# Designing a minibinder against a DUF6869 domain-containing protein

The target is a DUF6869 domain-containing protein from Pseudomonadota.

Target sequence: MKLEEFATEWVRAIEDLDQSTEVPWTESFLTDLWLKGKHEQLWEFIVYTSQLDLPENVAGYLAAGPLEDLLASAGPVFIERVELLAGSSPKFKSLLQGVWRNEIEEAVWLRMQAILASG

Starting binder sequence: SVKEEIRKYIESGKSDPKDVKELYKKLKSEVGEQGVFKAVSKVASEMGTNNAYRVNKKVMRSLEKD

A model of the two together, with the target as the first chain:
């Protein structure tokens, strides 16, 4: 399945999550990518999906779910890309506001705080 | 109620995976695993906060282990 089709399906499933009786398969797939260390695929999904015109709740799930997971597992690998994208995309910078520190390494976390502190 | 308990948990700011697993186990014994998922999803929709979404993500992961 192409990235665009997968992201569309995930967005639909998350939009309707309060009406669902089971975990969407697209969410399960993302969890599996994360557990298996498929960080580049997870990053590609995050970047593409972040650029869509998302309902607020879907953007929140993107931030608190896959994005926070990726930064917790592989923050040092991705922090420069995060800085670059946040600098050129107000949507992506706004998304970072939904990420809590949790298990994110201190050096990565401080750079994220610097992004959010810059106008 | 189950929804009120979930709301209080989310409002407390807790989202550590170990704490969410304990919440899930407690509520599962009261309303079953599908009941927990539905209640947390509804509460998250009502609250609209990132911690609510984070807690629901962790509930979904707990369901998949069952």
């Amino acid at each position: 399945m192409k990235l665009e089709e997968f992201a569309t399906e995930w967005v639909r499933a998350i939009e309707d999550l309060d009406q669902s009786t089971e975990v969407p398969w697209t969410e399960s797939f993302l969890t599996d990518l994360w557990l298996k260390g498929k960080h580049e695929q997870l990053w590609e999904f995050i970047v593409y999906t972040s650029q869509l015109d998302l309902p607020e709740n879907v953007a929140g799930y993107l931030a608190a779910g896959p994005l926070e997971d990726l930064l917790a597992s592989a923050g040092p690998v991705f922090i420069e890309r995060v800085e670059l994208l946040a600098g050129s995309s107000p949507k992506f910078k706004s998304l970072l506001q939904g990420v809590w520190r949790n298990e994110i390494e201190e050096a990565v976390w401080l750079r994220m705080q610097a992004i959010l502190a810059s106008g | 109620s189950v929804k009120e308990e979930i709301r209080k948990y989310i409002e407390s700011g807790k989202s550590d995976p170990k704490d969410v697993k304990e919440l899930y186990k407690k509520l599962k014994s009261e309303v079953g695993e599908q009941g927990v998922f539905k209640a947390v999803s509804k509460v998250a929709s009502e609250m609209g906060t990132n911690n609510a979404y984070r807690v629901n993500k962790k509930v979904m992961r707990s369901l998949e282990k069952d």

All structures and effects described here come from computation, not from laboratory measurement.

## The binder's loop and the faces of helices 3 and 4

The first candidate carries S15T. Once this mutation is in the sequence, predicted affinity is lower than that of the parent, meaning the best design so far. Binder S15 sits in a loop and only grazes target W100 and N102. Threonine adds a branch that may suit this loop poorly, but the candidate has no reliable modelled pose to confirm that.

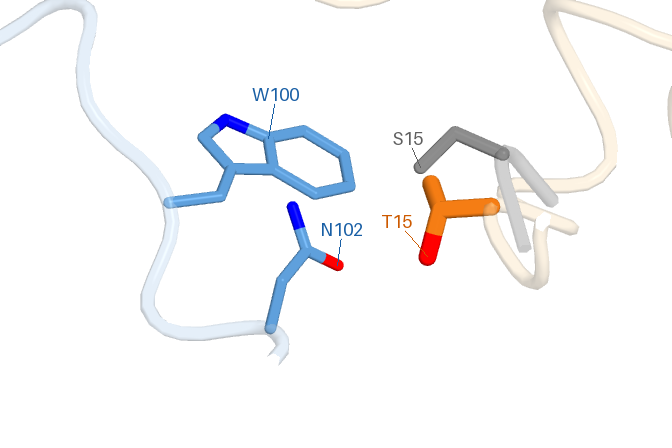
S15T laid onto the parent's pose near target W100 and N102, with the old side chain in gray, the new one in orange and target residues in blue. These views use one predicted model apiece and draw its polar contacts as dashes; the discussion ignores those that don't recur across predictions.

Together, R54M and R61K push predicted binding sharply downward. Both arginines lie on binder helix 4. R54 forms a salt bridge with target E68, hydrogen-bonds to the backbone of G98, and rests against A64 and W100. Binder R61 pairs with target D69 and leans on T31 and W34. Methionine removes a charge, while lysine keeps one but lacks arginine's flat guanidinium group. Either could matter, and the new contacts cannot be placed with confidence.

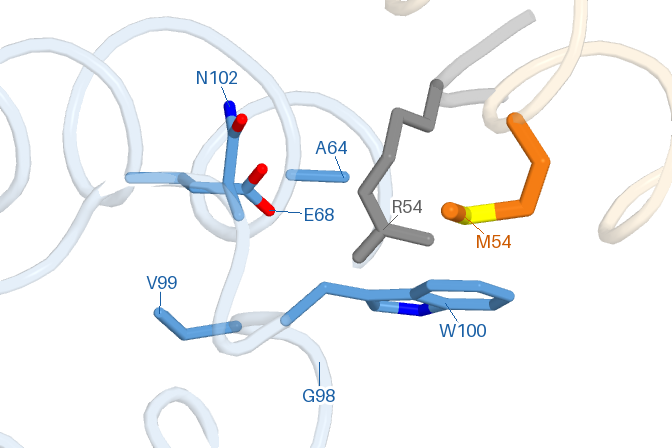
R54M beside target A64, E68, G98 and W100.

Compared with the parent, Y53L with R54W is predicted to reduce affinity greatly. Binder Y53, also on helix 4, lays its ring across target N57, G60 and Y61. Leucine gives up that flat surface, and tryptophan at binder position 54 cannot form the salt bridge to target E68. No dependable pose emerges, and the two effects cannot be separated.

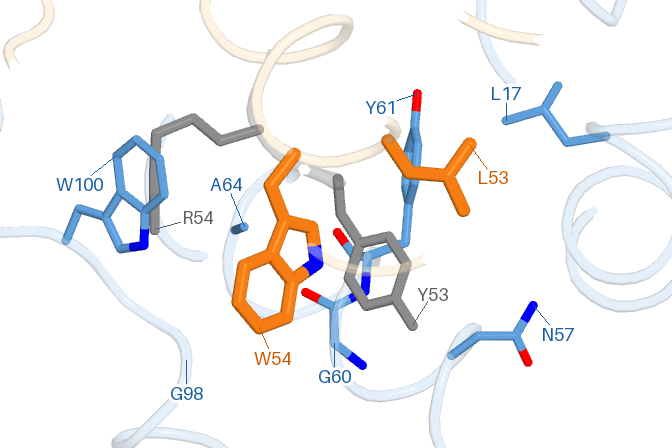
Y53L and R54W among target N57, G60, Y61, A64 and W100.

With F37N in place, the binder is expected to underperform the parent by a wide margin. F37 projects from binder helix 3 onto target L17 and the loop residues S20, T21 and E22. Asparagine is smaller and polar, so it probably cannot cover this patch as the ring does, although its placement is uncertain.

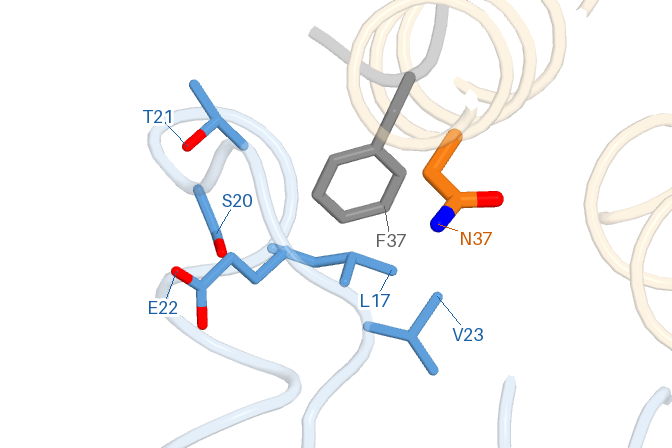
F37N facing target L17, S20, T21, E22 and V23.

For the candidate with R54V and R61Y, we'd expect much weaker binding than the parent's. Neither new side chain is charged, so neither can replace the salt bridges to target E68 and D69, and no convincing complex is predicted. Every replacement of binder R54 fares badly, which suggests that it matters, but each comes with a second mutation.

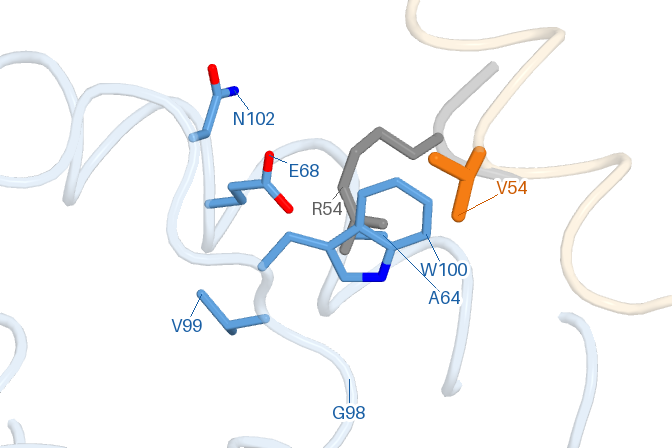
R54V near target A64, E68, G98 and W100.

The G13I candidate looks, in the prediction, like a far worse binder than the parent. G13 lies in the binder's loop and just brushes target W100, so the old contact does not explain the loss, and the new arrangement is unresolved. Glycine may allow a backbone shape, or a close approach, that bulky isoleucine prevents.

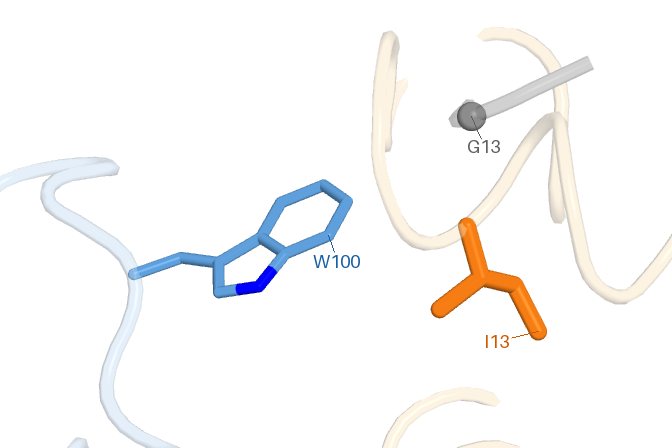
G13I laid onto the parent's pose beside target W100.

Once S41A is in the sequence, computed affinity is much lower. Binder S41, on helix 3, makes only glancing contact with target L17 and D18. Alanine merely removes a hydroxyl, yet the candidate has no trustworthy pose. The contacts do not account for so large an effect. The starting design remains the parent.

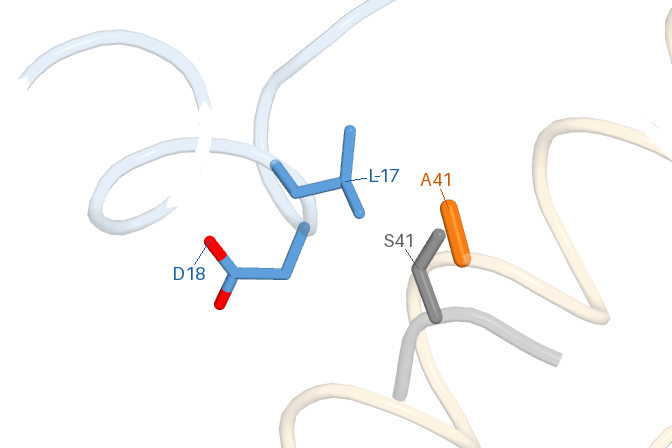
S41A next to target L17 and D18.

## Along helix 4 and its surroundings

Basically, E64I pushes predicted binding strongly upward, and this candidate becomes the parent. Near the end of binder helix 4, E64 touches target V23 and hydrogen-bonds to S28. Isoleucine gives up the hydrogen bond but keeps both neighbours and adds target T31. Elsewhere, binder F37 gains target V23, binder K57 loses its hydrogen bond to the backbone of target A64, and binder R61 loses touch with target T31. The gain may reflect better packing, or the removal of a negative charge near target E27.

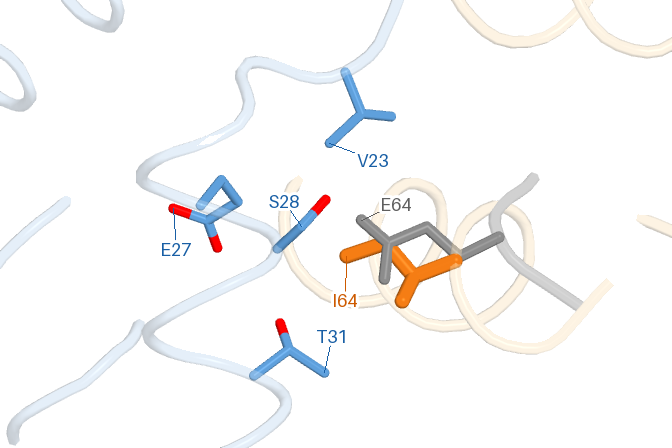
E64I against target V23, E27, S28 and T31.

F37Y with M60Q is predicted to reduce affinity greatly relative to this new parent. The tyrosine hydrogen-bonds to target S20 and the backbone of E22, but no longer touches L17. On binder helix 4, M60 lies against target L17, V23 and E27, whereas glutamine keeps V23 and hydrogen-bonds to target Y61. Binder S45 also loses its hydrogen bond to target D18. Although binder S41 now meets target L17, a plausible reading is that new polar bonds do not repay the loss of nonpolar cover there. Neither mutation can be blamed alone.

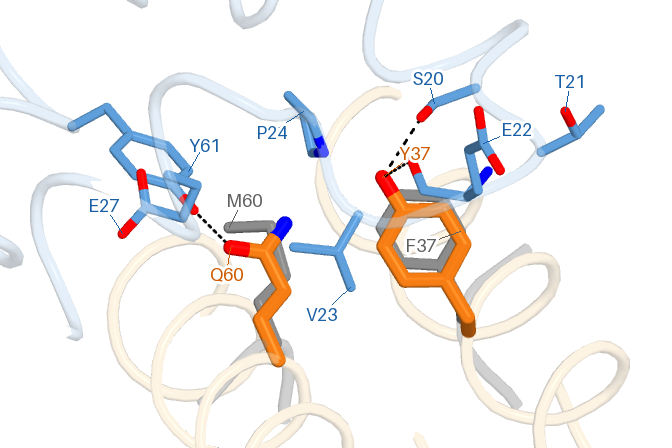
F37Y and M60Q with target S20, E22, V23, E27 and Y61.

With Y53F in place, the binder roughly matches the parent in predicted affinity, and the mutation is not kept. Phenylalanine covers target N57, G60 and Y61 just as tyrosine does, so the hydroxyl appears to contribute little.

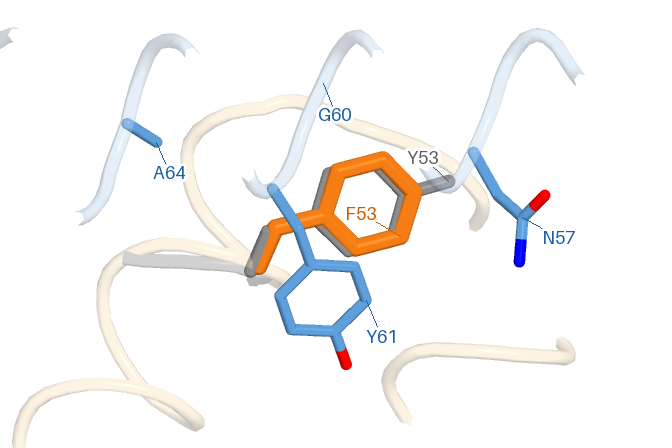
Y53F over target N57, G60, Y61 and A64.

For the K65L candidate, we'd expect stronger binding than the parent's, and the mutation is carried forward. At the end of binder helix 4, both lysine and leucine rest on target L35, and binder I64 now also reaches target E27. Leucine probably offers the target's nonpolar side chain a better partner than flexible, charged lysine does.

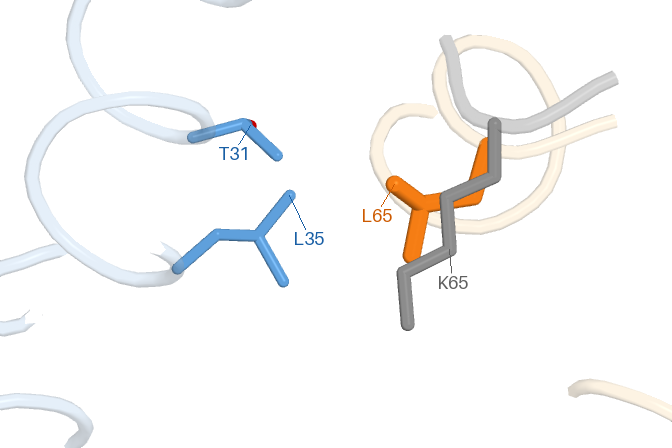
K65L beside target T31 and L35.

The candidate with D16S and L63I looks like a better binder in the prediction and takes over as parent. Binder D16, in the loop, sits close to the like-charged target E103, while serine makes no lasting target contact. On binder helix 4, position 63 touches target V23 as either leucine or isoleucine. Relief of repulsion and a better nonpolar fit are both possible, and neither mutation is tested alone.

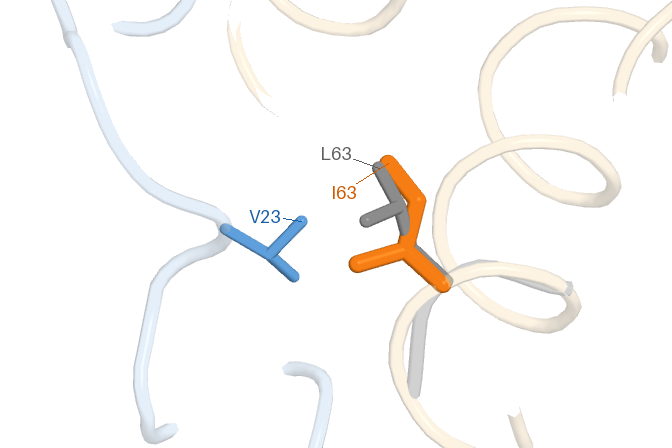
L63I against target V23.

Once Y53R and K57S are in the sequence, predicted affinity is about unchanged, so the parent stays. Arginine covers target N57, G60 and Y61 as the ring did. Binder K57, which in this parent pairs with target E27 and lies against G65, becomes a serine that scarcely reaches target Y61 and G65. Binder N50 gains contact with target G60. Neither the ring nor this salt bridge seems essential, though the mutations could offset each other.

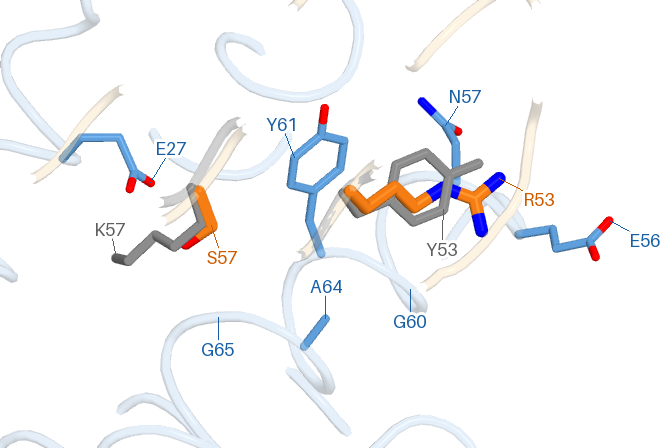
Y53R and K57S near target E27, N57, G60, Y61 and G65.

N51Q moves predicted binding essentially nowhere and is not retained. Both amide side chains reach from binder helix 4 to target W100, so the extra length appears to add little. Binder K57 gains a salt bridge with target D69, without evident benefit.

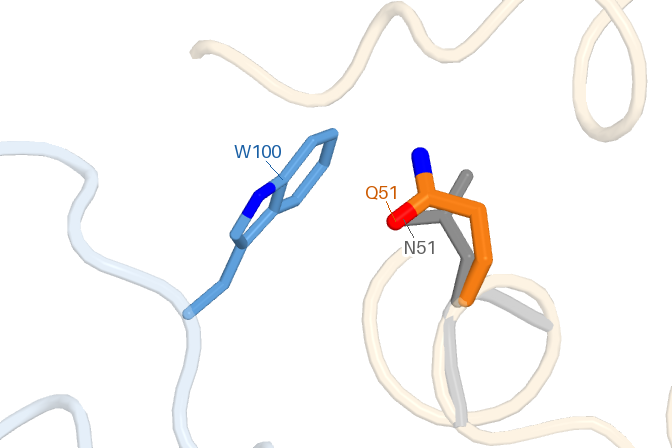
N51Q alongside target W100.

L65W, compared with the parent, is predicted to reduce affinity. Binder L65 contacts target T31 and L35, and tryptophan keeps these while adding target W34. Binder K57 again pairs with target D69. The added contacts do not explain the decline; perhaps the large ring fits the helix end less comfortably than leucine.

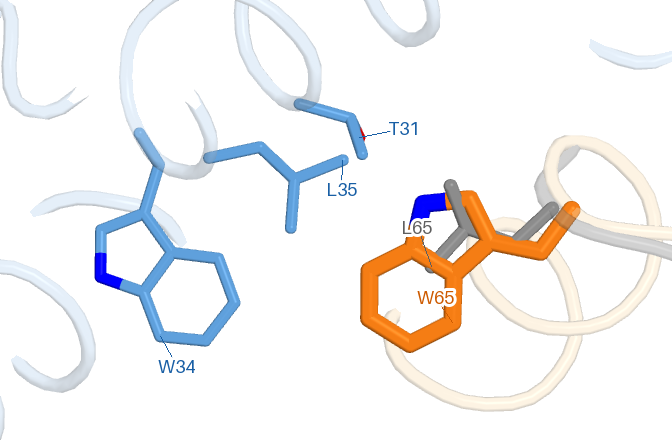
L65W among target T31, W34 and L35.

With I64Q in place, the binder is expected to roughly match the parent, which keeps its isoleucine. Glutamine stays against target S28 and T31, trading contact with V23 and E27 for hydrogen bonds to target D32 and the S28 backbone. Target T31 gains a hydrogen bond from binder K57 and loses contact with binder L65. Since glutamine resembles an uncharged glutamate, the earlier gain from E64I probably owes more to removing the charge than to adding a nonpolar group.

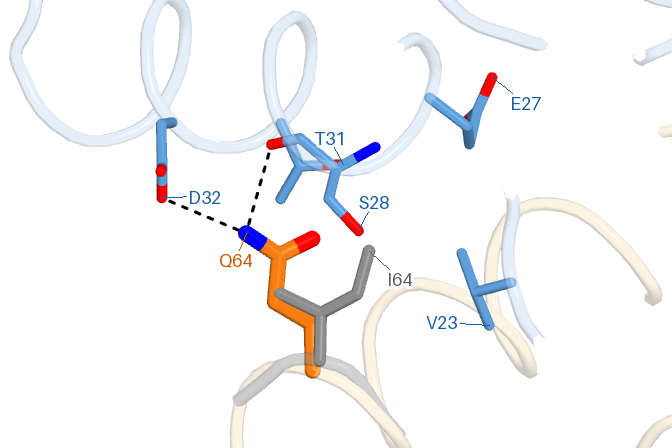
I64Q with target V23, E27, S28, T31 and D32.

## The start of helix 2

For the K18E candidate, we'd expect binding on par with the parent's, and lysine stays. Binder K18, on helix 2, has no persistent contact with the target. Glutamate brings a like charge near target E103 at no apparent cost, perhaps because this edge of the interface is open to solvent.

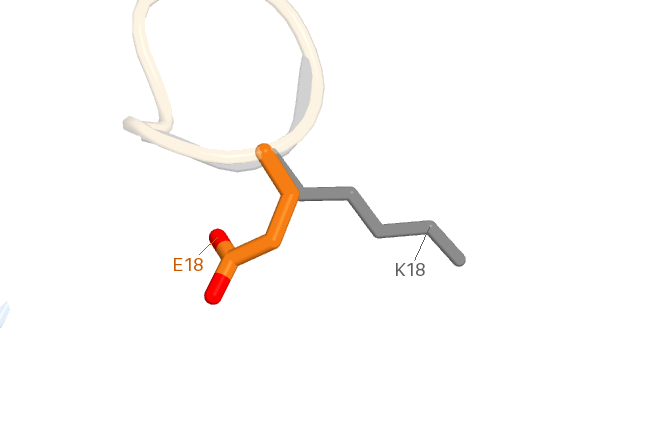
K18E, with no target residue close enough to be drawn.

The P17E candidate looks, by computation, like a better binder than the parent, and it is kept. Binder P17 lightly brushes target E103, whereas glutamate lightly brushes target W34. Such faint contacts do not explain the gain. Glutamate is often favorable at the start of a helix, so the effect may lie in the binder's own structure.

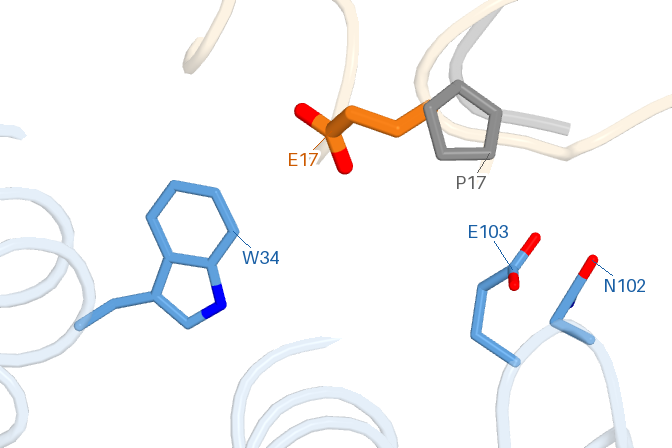
P17E near target W34, N102 and E103.

## The interface as a whole

The best design carries D16S, P17E, L63I, I64 from E64I, and K65L. It is predicted to bind far better than the starting design, and its interface is modelled with confidence.

Final binder sequence: SVKEEIRKYIESGKSSEKDVKELYKKLKSEVGEQGVFKAVSKVASEMGTNNAYRVNKKVMRSIILD

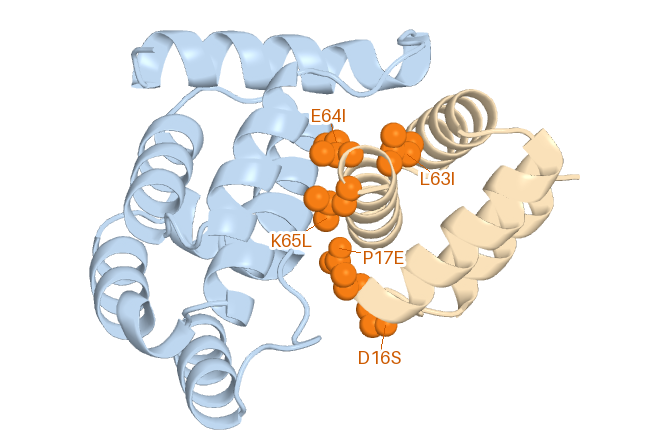
The whole final complex, with the target in pale blue, the binder in pale orange and side chains that differ from the start as orange spheres.

The predictions favor nonpolar cover over target L17 and V23, supplied by binder F37 and M60, with I63 alongside. At the end of helix 4, they favor an uncharged residue at binder position 64, either isoleucine or glutamine, and leucine over lysine or tryptophan at position 65, facing target L35.

They also favor keeping binder R54 and R61 opposite target E68 and D69, although that evidence comes from paired mutations. Binder S45 and N56 supply hydrogen bonds to target D18 and Y61, respectively, but are not varied. Binder G13, S15 and S41 are best left alone despite their light initial contacts, while positions 18, 51, 53 and 57 tolerate the replacements tried. Glutamate is preferred to proline at binder position 17.

The changes to avoid in the binder are a negative charge at position 64, a small polar residue at 37, bulk at 13 or an oversized ring at 65. Extra hydrogen bonds and contacts do not by themselves mean stronger predicted binding.